# Designing a nanobody against CbpM

The target is the chaperone modulator CbpM from Burkholderiales.

Target sequence: MSQPPTDRPVGILVEEQIELSIDELGRACRCSGDWIVTLVREGVLEPADLHGGEWRFGGSALKRARRATRLLRDLELDVTGLALALDLLDRIDTLQQRLAELEHRGLPPPS

Starting nanobody, numbered sequentially along the chain: QVQLQESGGGLVQPGGSLRLSCAASGSIFRINWTGWYRQAPGKQREQVATIIDEDLTRYADSVKGRFTISRDNAKNTVYLQMNSLKPEDTAVYYCNADFDVGIFSTETSWGQGTQVTVSS

Predicted complex (target, then binder):
């Protein structure tokens, strides 16, 4: 017991508490394990860990795989286009977070 | 925004049973997972059970075989059935859910917690 109680939630990273095999991730996304392997090889997904020579996937990978599968169905992208689309959506999310923070601190236009 | 409300905690003797409920309300596109976590005094919050879909569940080793997580999609409610309770299960139990709030954004929400006390 080396630290005082924190009054800020550093929290459990819930995504890191989820651990899925390739087959389980495929079931949760309604896709094949071979598709999951393709997403990893193309850099769309990153496994959280290797466990006994097998990939393990966390909650972040689950959410990203579900988004990827939805984009493929809706837009008929190839894997390269999918990777680009997901990167752009991540950037949009980041910009929206920064915009919300700026609106809490100041008023555009400031003058 | 999604709000989570736990219920079902209380005082119970060792060997007894309780069923916790976690009701979700608000605008939800999709729930990515729902889980139960617990925190005993002086300890860190720890995972108890998680449900991703109706057929994909995870349990902490310390509760495996005694606790069962389930979901009622019609009620947007997740349950934790706790059987064969031990004093070591005494804690505040928190519900947590991760959900889509838009086409491409997610949020995580925690309930306020419900106390479970197992003592003779």
């Amino acid at each position: 017991m080396s630290q005082p109680p924190t009054d800020r939630p550093v929290g459990i990273l819930v995504e890191e508490q989820i651990e899925l095999s390739i087959d389980e991730l495929g079931r949760a996304c309604r896709c094949s394990g071979d598709w999951i392997v393709t997403l990893v090889r193309e850099g769309v997904l990153e496994p959280a860990d290797l466990h006994g020579g097998e990939w393990r996937f966390g909650g972040s990978a689950l959410k990203r795989a579900r988004r990827a599968t939805r984009l493929l169905r809706d837009l008929e992208l190839d894997v390269t286009g999918l990777a680009l689309a997901l990167d752009l959506l991540d950037r949009i999310d980041t910009l929206q977070q920064r915009l919300a923070e700026l609106e809490h601190r100041g008023l555009p236009p400031p003058s | 925004q999604v709000q989570l409300q736990e219920s079902g905690g209380g005082l119970v003797q060792p060997g007894g049973s309780l069923r916790l409920s976690c009701a979700a309300s608000g605008s939800i596109f999709r729930i990515n997972w729902t889980g139960w976590y617990r925190q005993a005094p002086g300890k860190q919050r720890e995972q108890v059970a998680t449900i991703i879909d109706e057929d994909l569940t995870r349990y902490a080793d310390s509760v495996k075989g005694r606790f069962t997580i389930s979901r009622d999609n019609a009620k947007n409610t997740v349950y934790l059935q706790m059987n064969s309770l031990k004093p070591e299960d005494t804690a505040v139990y928190y519900c947590n859910a991760d959900f889509d709030v838009g086409i491409f954004s997610t949020e995580t929400s925690w309930g306020q917690g419900t106390q479970v006390t197992v003592s003779s």

All structures and effects on binding described here were computed, not measured.

## The CDR loops and their charged partners

Trial 1 changed the nanobody's Arg30 to Ile, Leu56 to Trp, Asp98 to Pro and Phe104 to Asn, giving a poorer predicted binder than the starting design. Originally, Arg30 lay against target Arg66, Leu56 against target Glu24 and Ala28, and Phe104 against target Leu71 and Leu89, while Asp98 formed a salt bridge with target Lys63. The variant could not be placed reliably on the target, so its contacts were unknown.

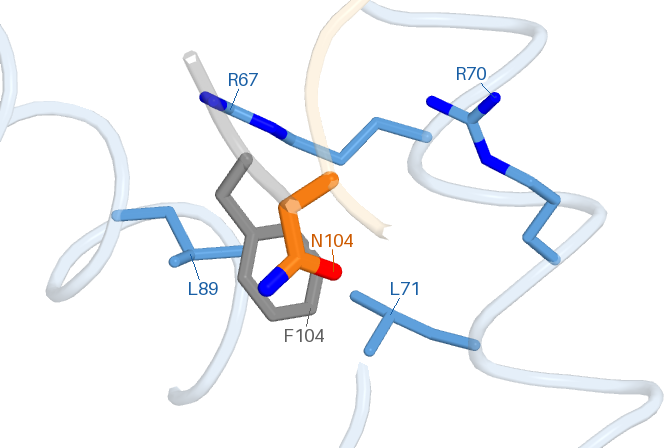
Phe104 to Asn near target Arg67, Arg70, Leu71 and Leu89, with the old side chain gray, the new one orange and target residues blue. Here and below, any dashes link polar atoms that lie close in one sampled model; only those that persist from model to model count as bonds in the text.

Trial 2, Asp98 to Tyr and Ser105 to Asp, scored far below the starting design. Tyrosine could not supply the charge that had paired with target Lys63, and Ser105 had only grazed target Arg67. With no dependable model of the complex, the cause remained open.

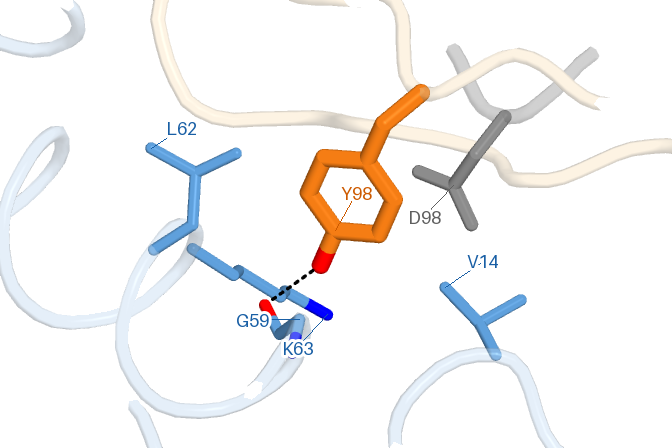
Asp98 to Tyr near target Val14, Gly59, Leu62 and Lys63.

With Arg58 to Trp and Phe104 to Gln, trial 3 was expected to be a much weaker binder. In CDR2, Arg58 had formed a salt bridge with target Glu24 and a hydrogen bond to the backbone of target Glu19. Losing that positive charge may have contributed, although no clear binding arrangement emerged.

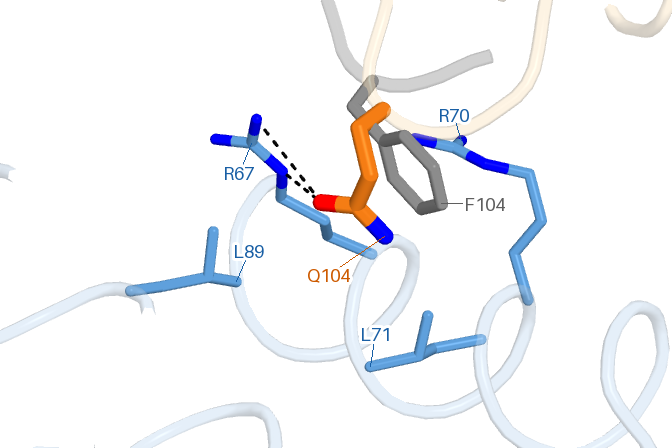
Phe104 to Gln near target Arg67, Arg70, Leu71 and Leu89.

## CDR2 and the surface around target Leu20

Trial 4 combined Arg30 to Tyr, Thr50 to Phe, Leu56 to Gln and Asn96 to Gln, and scored far below the start. Thr50 had just brushed target Ile18, and Asn96 had rested on target Val14. Larger side chains might have crowded these sites, but the modelled complex was too uncertain to tell.

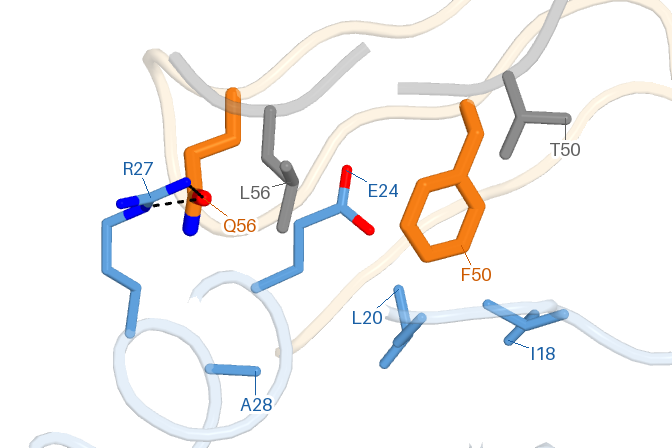
Leu56 to Gln and Thr50 to Phe near target Ile18, Leu20, Glu24, Arg27 and Ala28.

Leu56 to Ala and Arg58 to Gly made trial 5 a much poorer predicted binder. Both original side chains had touched target Glu24, so shortening them together probably left CDR2 little hold there. The variant's position was unresolved.

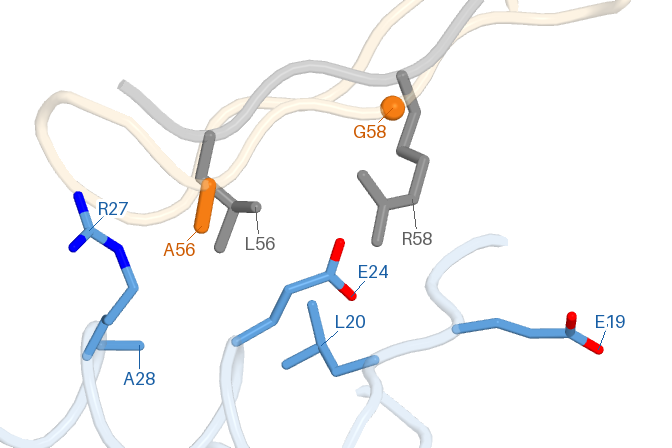
Leu56 to Ala and Arg58 to Gly near target Glu19, Leu20, Glu24, Arg27 and Ala28.

Trial 6, Ile52 to Ala and Leu56 to Ile, also scored far lower and gave no reliable complex. Ile52 had made a hydrophobic contact with target Leu20, which alanine may have been too short to maintain.

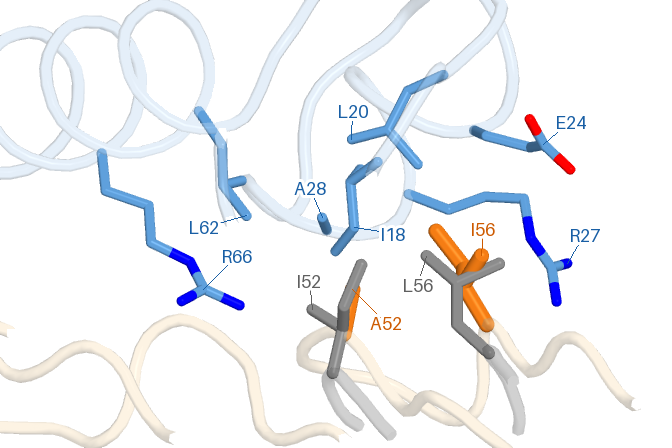
Leu56 to Ile and Ile52 to Ala near target Ile18, Leu20, Glu24, Arg27, Ala28 and Leu62.

In trial 7, Ile52 to Gln, Asp53 to Thr, Leu56 to Phe and Ser105 to Gly produced a design expected to be a far weaker binder. The replacements made the partner of target Leu20 polar and removed the charge with which Asp53 had bridged to target Arg66. Without a trustworthy structure, their effects could not be separated.

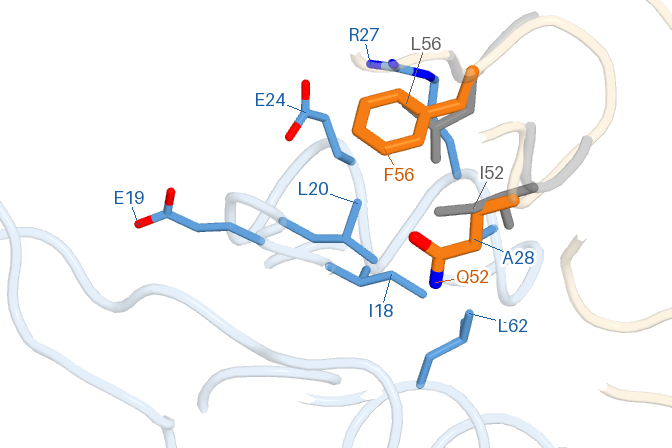
Ile52 to Gln and Leu56 to Phe, overlaid on the earlier design's pose, near target Ile18, Leu20, Glu24 and Ala28.

## CDR3 and its neighboring loops

Trial 8 changed Asp53 to Gln and Phe104 to Asp, and scored far below the start. Besides giving up the salt bridge to target Arg66, it put a charge where a ring had met target Leu71 and Leu89. Burying a charge among leucines is generally costly, though this variant's placement was uncertain.

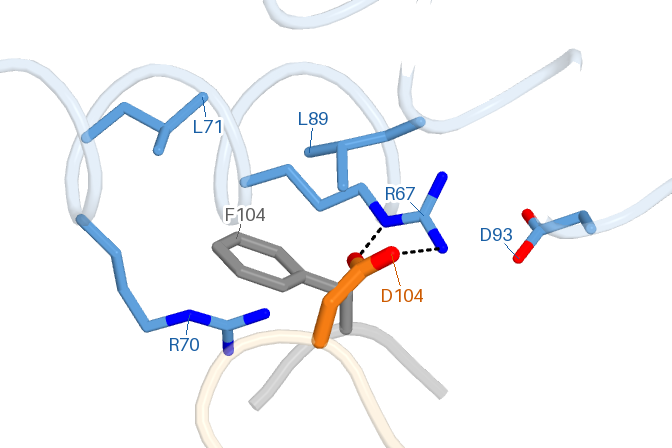
Phe104 to Asp near target Arg67, Leu71, Leu89 and Asp93.

Arg30 to Thr, Ile52 to Val, Phe104 to Gln and Ser105 to Pro gave a poorer predicted binder in trial 9. Valine offered target Leu20 less surface, glutamine was polar, and proline could have constrained CDR3. No convincing complex was available to test these explanations.

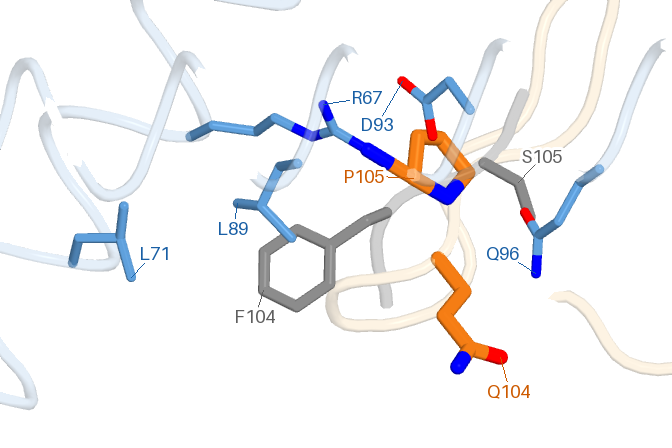
Phe104 to Gln and Ser105 to Pro near target Arg67, Leu71, Leu89 and Asp93.

Trial 10, Asn96 to His and Thr106 to Glu, scored about level with the starting design. His96 kept the contact with target Val14. Glu106 traded threonine's hydrogen bond to target Lys63 for salt bridges with that lysine and target Arg67, and the nanobody's Phe29 reached target Arg70. Exposed salt bridges often barely repay the cost of displacing water, which may explain the tie. Neither replacement was kept.

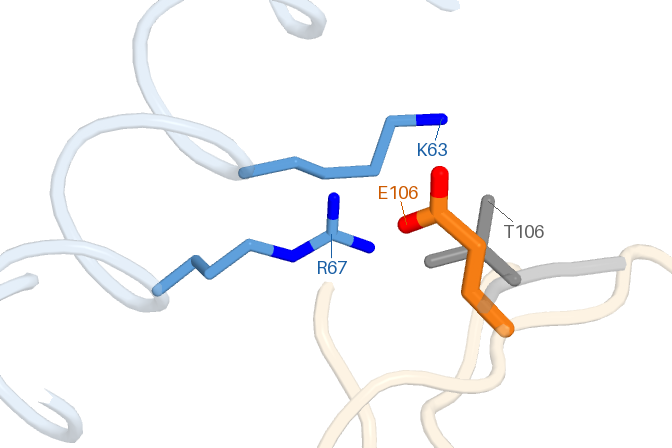
Thr106 to Glu beside target Lys63 and Arg67.

Trial 11 paired Trp33 to Leu with Phe104 to Met and was expected to be a much weaker binder. In CDR1, Trp33 had spread across target Val14, Glu15, Ile18, Gly59, Leu62 and Lys63. Both replacements stayed hydrophobic, so shape may have mattered, but there was no reliable structure to show how.

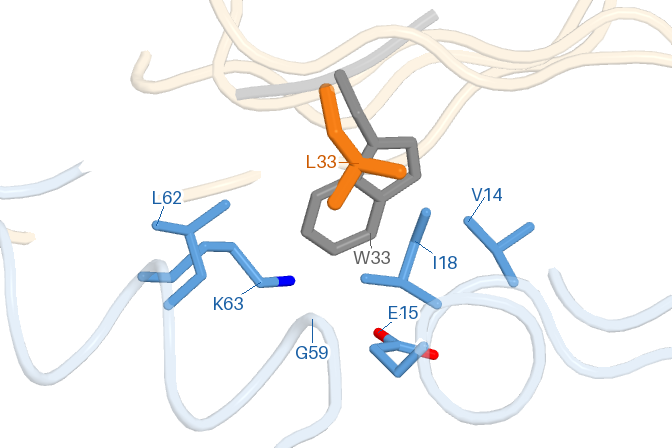
Trp33 to Leu near target Val14, Glu15, Ile18, Gly59, Leu62 and Lys63.

Thr50 to Gly, Ile52 to Lys, Arg58 to Asn and Phe104 to Asn left trial 12 scoring far below the start. The partner of target Leu20 became charged while that of target Glu24 became neutral, plausibly a mismatch at both sites. Where this variant would sit remained unclear.

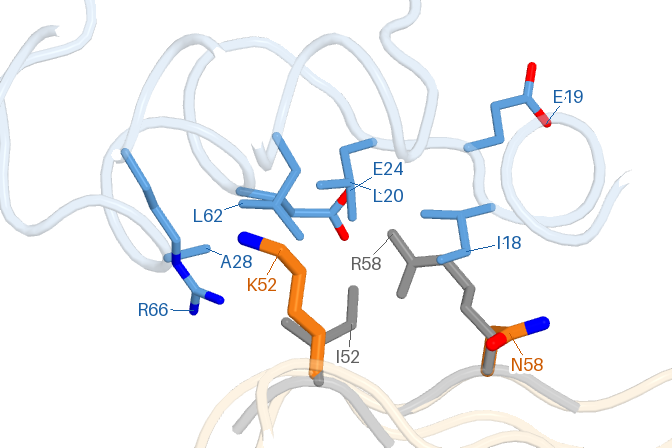
Arg58 to Asn and Ile52 to Lys, overlaid on the earlier design's pose, near target Glu19, Leu20 and Glu24.

Trial 13, Asn32 to Ser and Asp98 to Pro, was a far poorer predicted binder. Asn32 had lain against target Lys63 and hydrogen-bonded to target Arg66. Serine had less reach and proline could have distorted CDR3, though the complex was too ill-defined to confirm either. The starting design was still the best design so far.

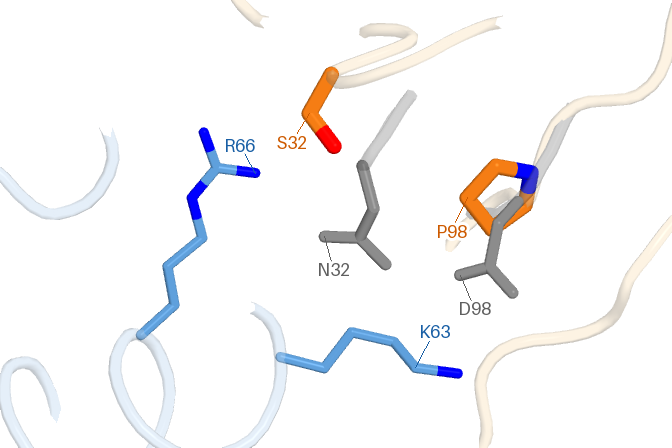
Asn32 to Ser and Asp98 to Pro, overlaid on the earlier design's pose, near target Lys63 and Arg66.

Trial 14 introduced Phe104 to Ala and Thr106 to Ser, and scored above the starting design. Ala104 still touched target Leu89 but lost the contact with target Leu71 and a backbone hydrogen bond to target Arg67. Ser106 preserved the hydrogen bond to target Lys63. Lost contacts did not explain the gain, although smaller side chains may have let CDR3 settle more easily. Both replacements were carried forward in the new best design so far.

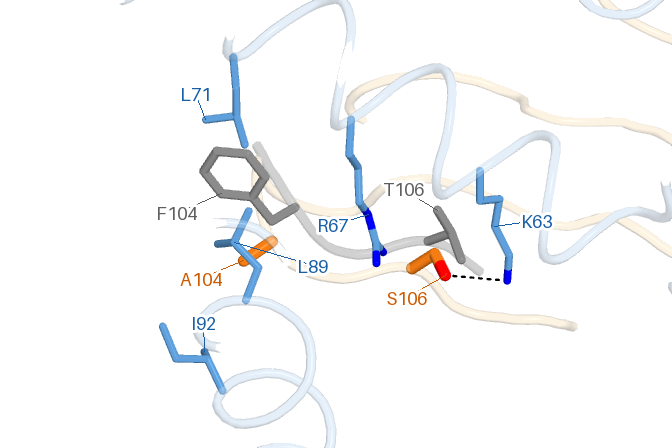
Phe104 to Ala and Thr106 to Ser near target Lys63, Arg67, Leu71, Leu89 and Ile92.

## The rim and center of the interface

With Glu54 to Gln and Ile103 to Gln, trial 15 scored about the same as the best design so far. Position 54 made no lasting target contact in either form. Gln103 only skimmed target Arg67 and Arg70, losing isoleucine's backbone hydrogen bond to the latter, while the nanobody's Asn32 gained one to target Arg66. These changes may have balanced out, and the pair was not retained.

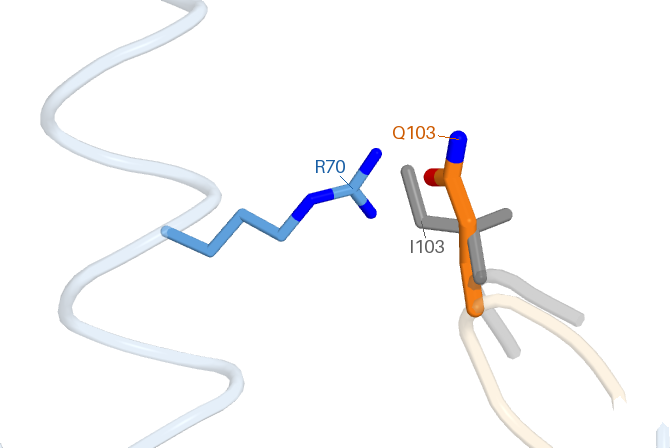
Ile103 to Gln beside target Arg70.

Trial 16, Arg58 to Lys and Thr108 to Asn, was expected to be a stronger binder than the best design so far. Lysine kept arginine's links to target Glu19 and Glu24, whereas every earlier neutral replacement there had belonged to a poorer predicted binder. Asn108 came into light contact with target Val14. Elsewhere in the nanobody, Trp110 reached target Ile12 and Asn32 gained a backbone hydrogen bond to target Arg66. Neither replacement could be credited alone, and both were carried forward.

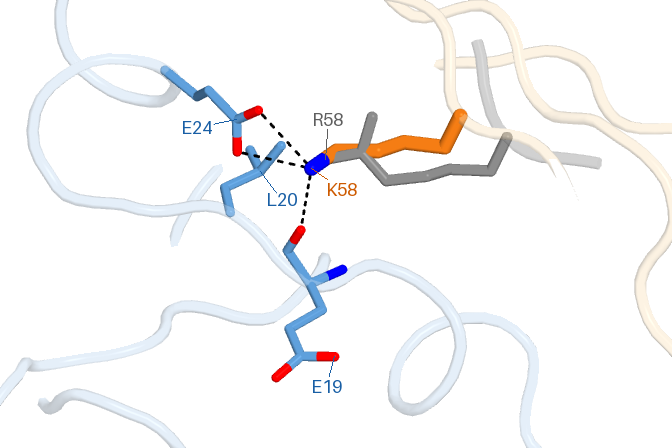
Arg58 to Lys near target Glu19, Leu20 and Glu24.

Trp33 to Ser and Leu56 to Val made trial 17 neither a better nor a poorer predicted binder than the trial 16 design. Ser33 kept contact with target Val14 and Glu15, hydrogen-bonding to the latter, but gave up the rest of tryptophan's footprint. The nanobody shifted, taking position 56 off target Leu20 and toward target Arg27 and Ala28, while its Arg30 and Asn32 met target Arg70. This rearrangement apparently compensated for the missing ring. The replacements were set aside.

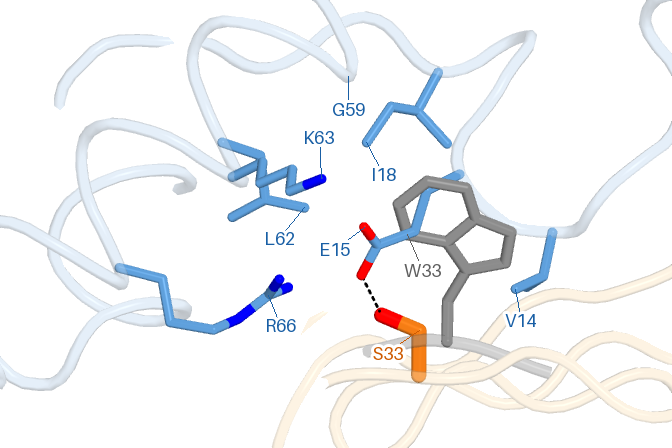
Trp33 to Ser near target Val14, Glu15, Ile18, Gly59, Leu62, Lys63 and Arg66.

Trial 18 changed Asp53 to Ile, Asp98 to Asn, Asp100 to Glu and Ile103 to Leu, and scored above the best design so far. Ile53 exchanged the salt bridge with target Arg66 for packing against target Arg27 and Ala28. Asp98 had paired with target Lys63 but also sat near the like charge of target Glu15; neutral Asn98 hydrogen-bonded to that glutamate instead, probably relieving repulsion. The longer Glu100 bridged to target Arg70 as well as Arg67, and Leu103 stayed against target Leu89. All four replacements were kept, with their individual contributions unknown.

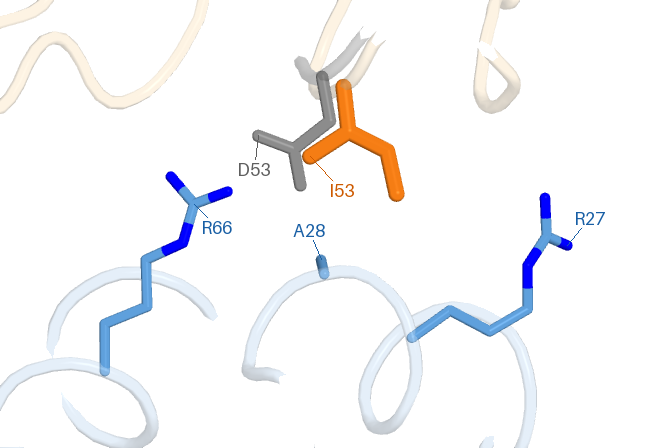
Asp53 to Ile near target Arg27, Ala28 and Arg66.

## What the target asks of a binder

The best design overall combined the replacements of trials 14, 16 and 18. It was a far better predicted binder than the start, with a confidently modelled interface.

Final sequence: QVQLQESGGGLVQPGGSLRLSCAASGSIFRINWTGWYRQAPGKQREQVATIIIEDLTKYADSVKGRFTISRDNAKNTVYLQMNSLKPEDTAVYYCNANFEVGLASSENSWGQGTQVTVSS

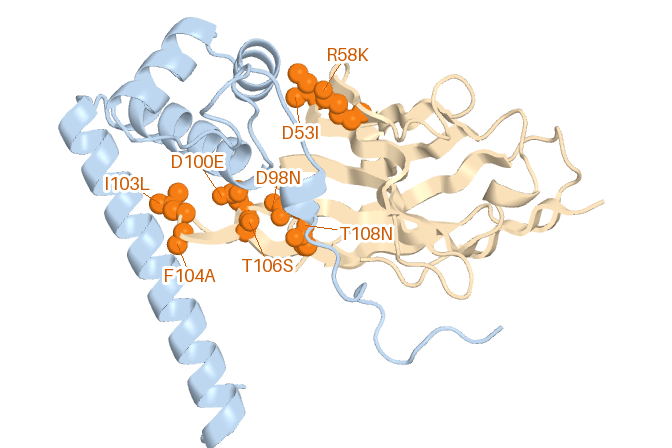
The final complex, with the target pale blue, the nanobody pale orange and side chains that differ from the start as orange spheres.

The predictions favored hydrophobic cover for the target's Ile12, Val14, Ile18, Leu20 and Leu62, supplied by the nanobody's Trp33, Tyr37, Ile52 and Trp110. Every variant lacking Ile52 scored lower, whereas Trp33 could give way to serine in a shifted complex. In CDR3, they favored Leu103 and a small Ala104 against target Leu89, with Ser106 hydrogen-bonding to target Lys63.

Charge was favored selectively: a positive side chain at nanobody position 58 for target Glu24, and Glu100 for target Arg67 and Arg70. Elsewhere the best design used neutral residues, with Ile53 against target Arg27 and Ala28, and Asn98 and Asn108 hydrogen-bonding to target Glu15.

Because replacements always came in groups, the cautions are tentative. The predictions argued against shrinking position 52 or making it polar, neutralizing position 58, placing proline or tyrosine at 98, and putting a polar side chain or methionine at 104.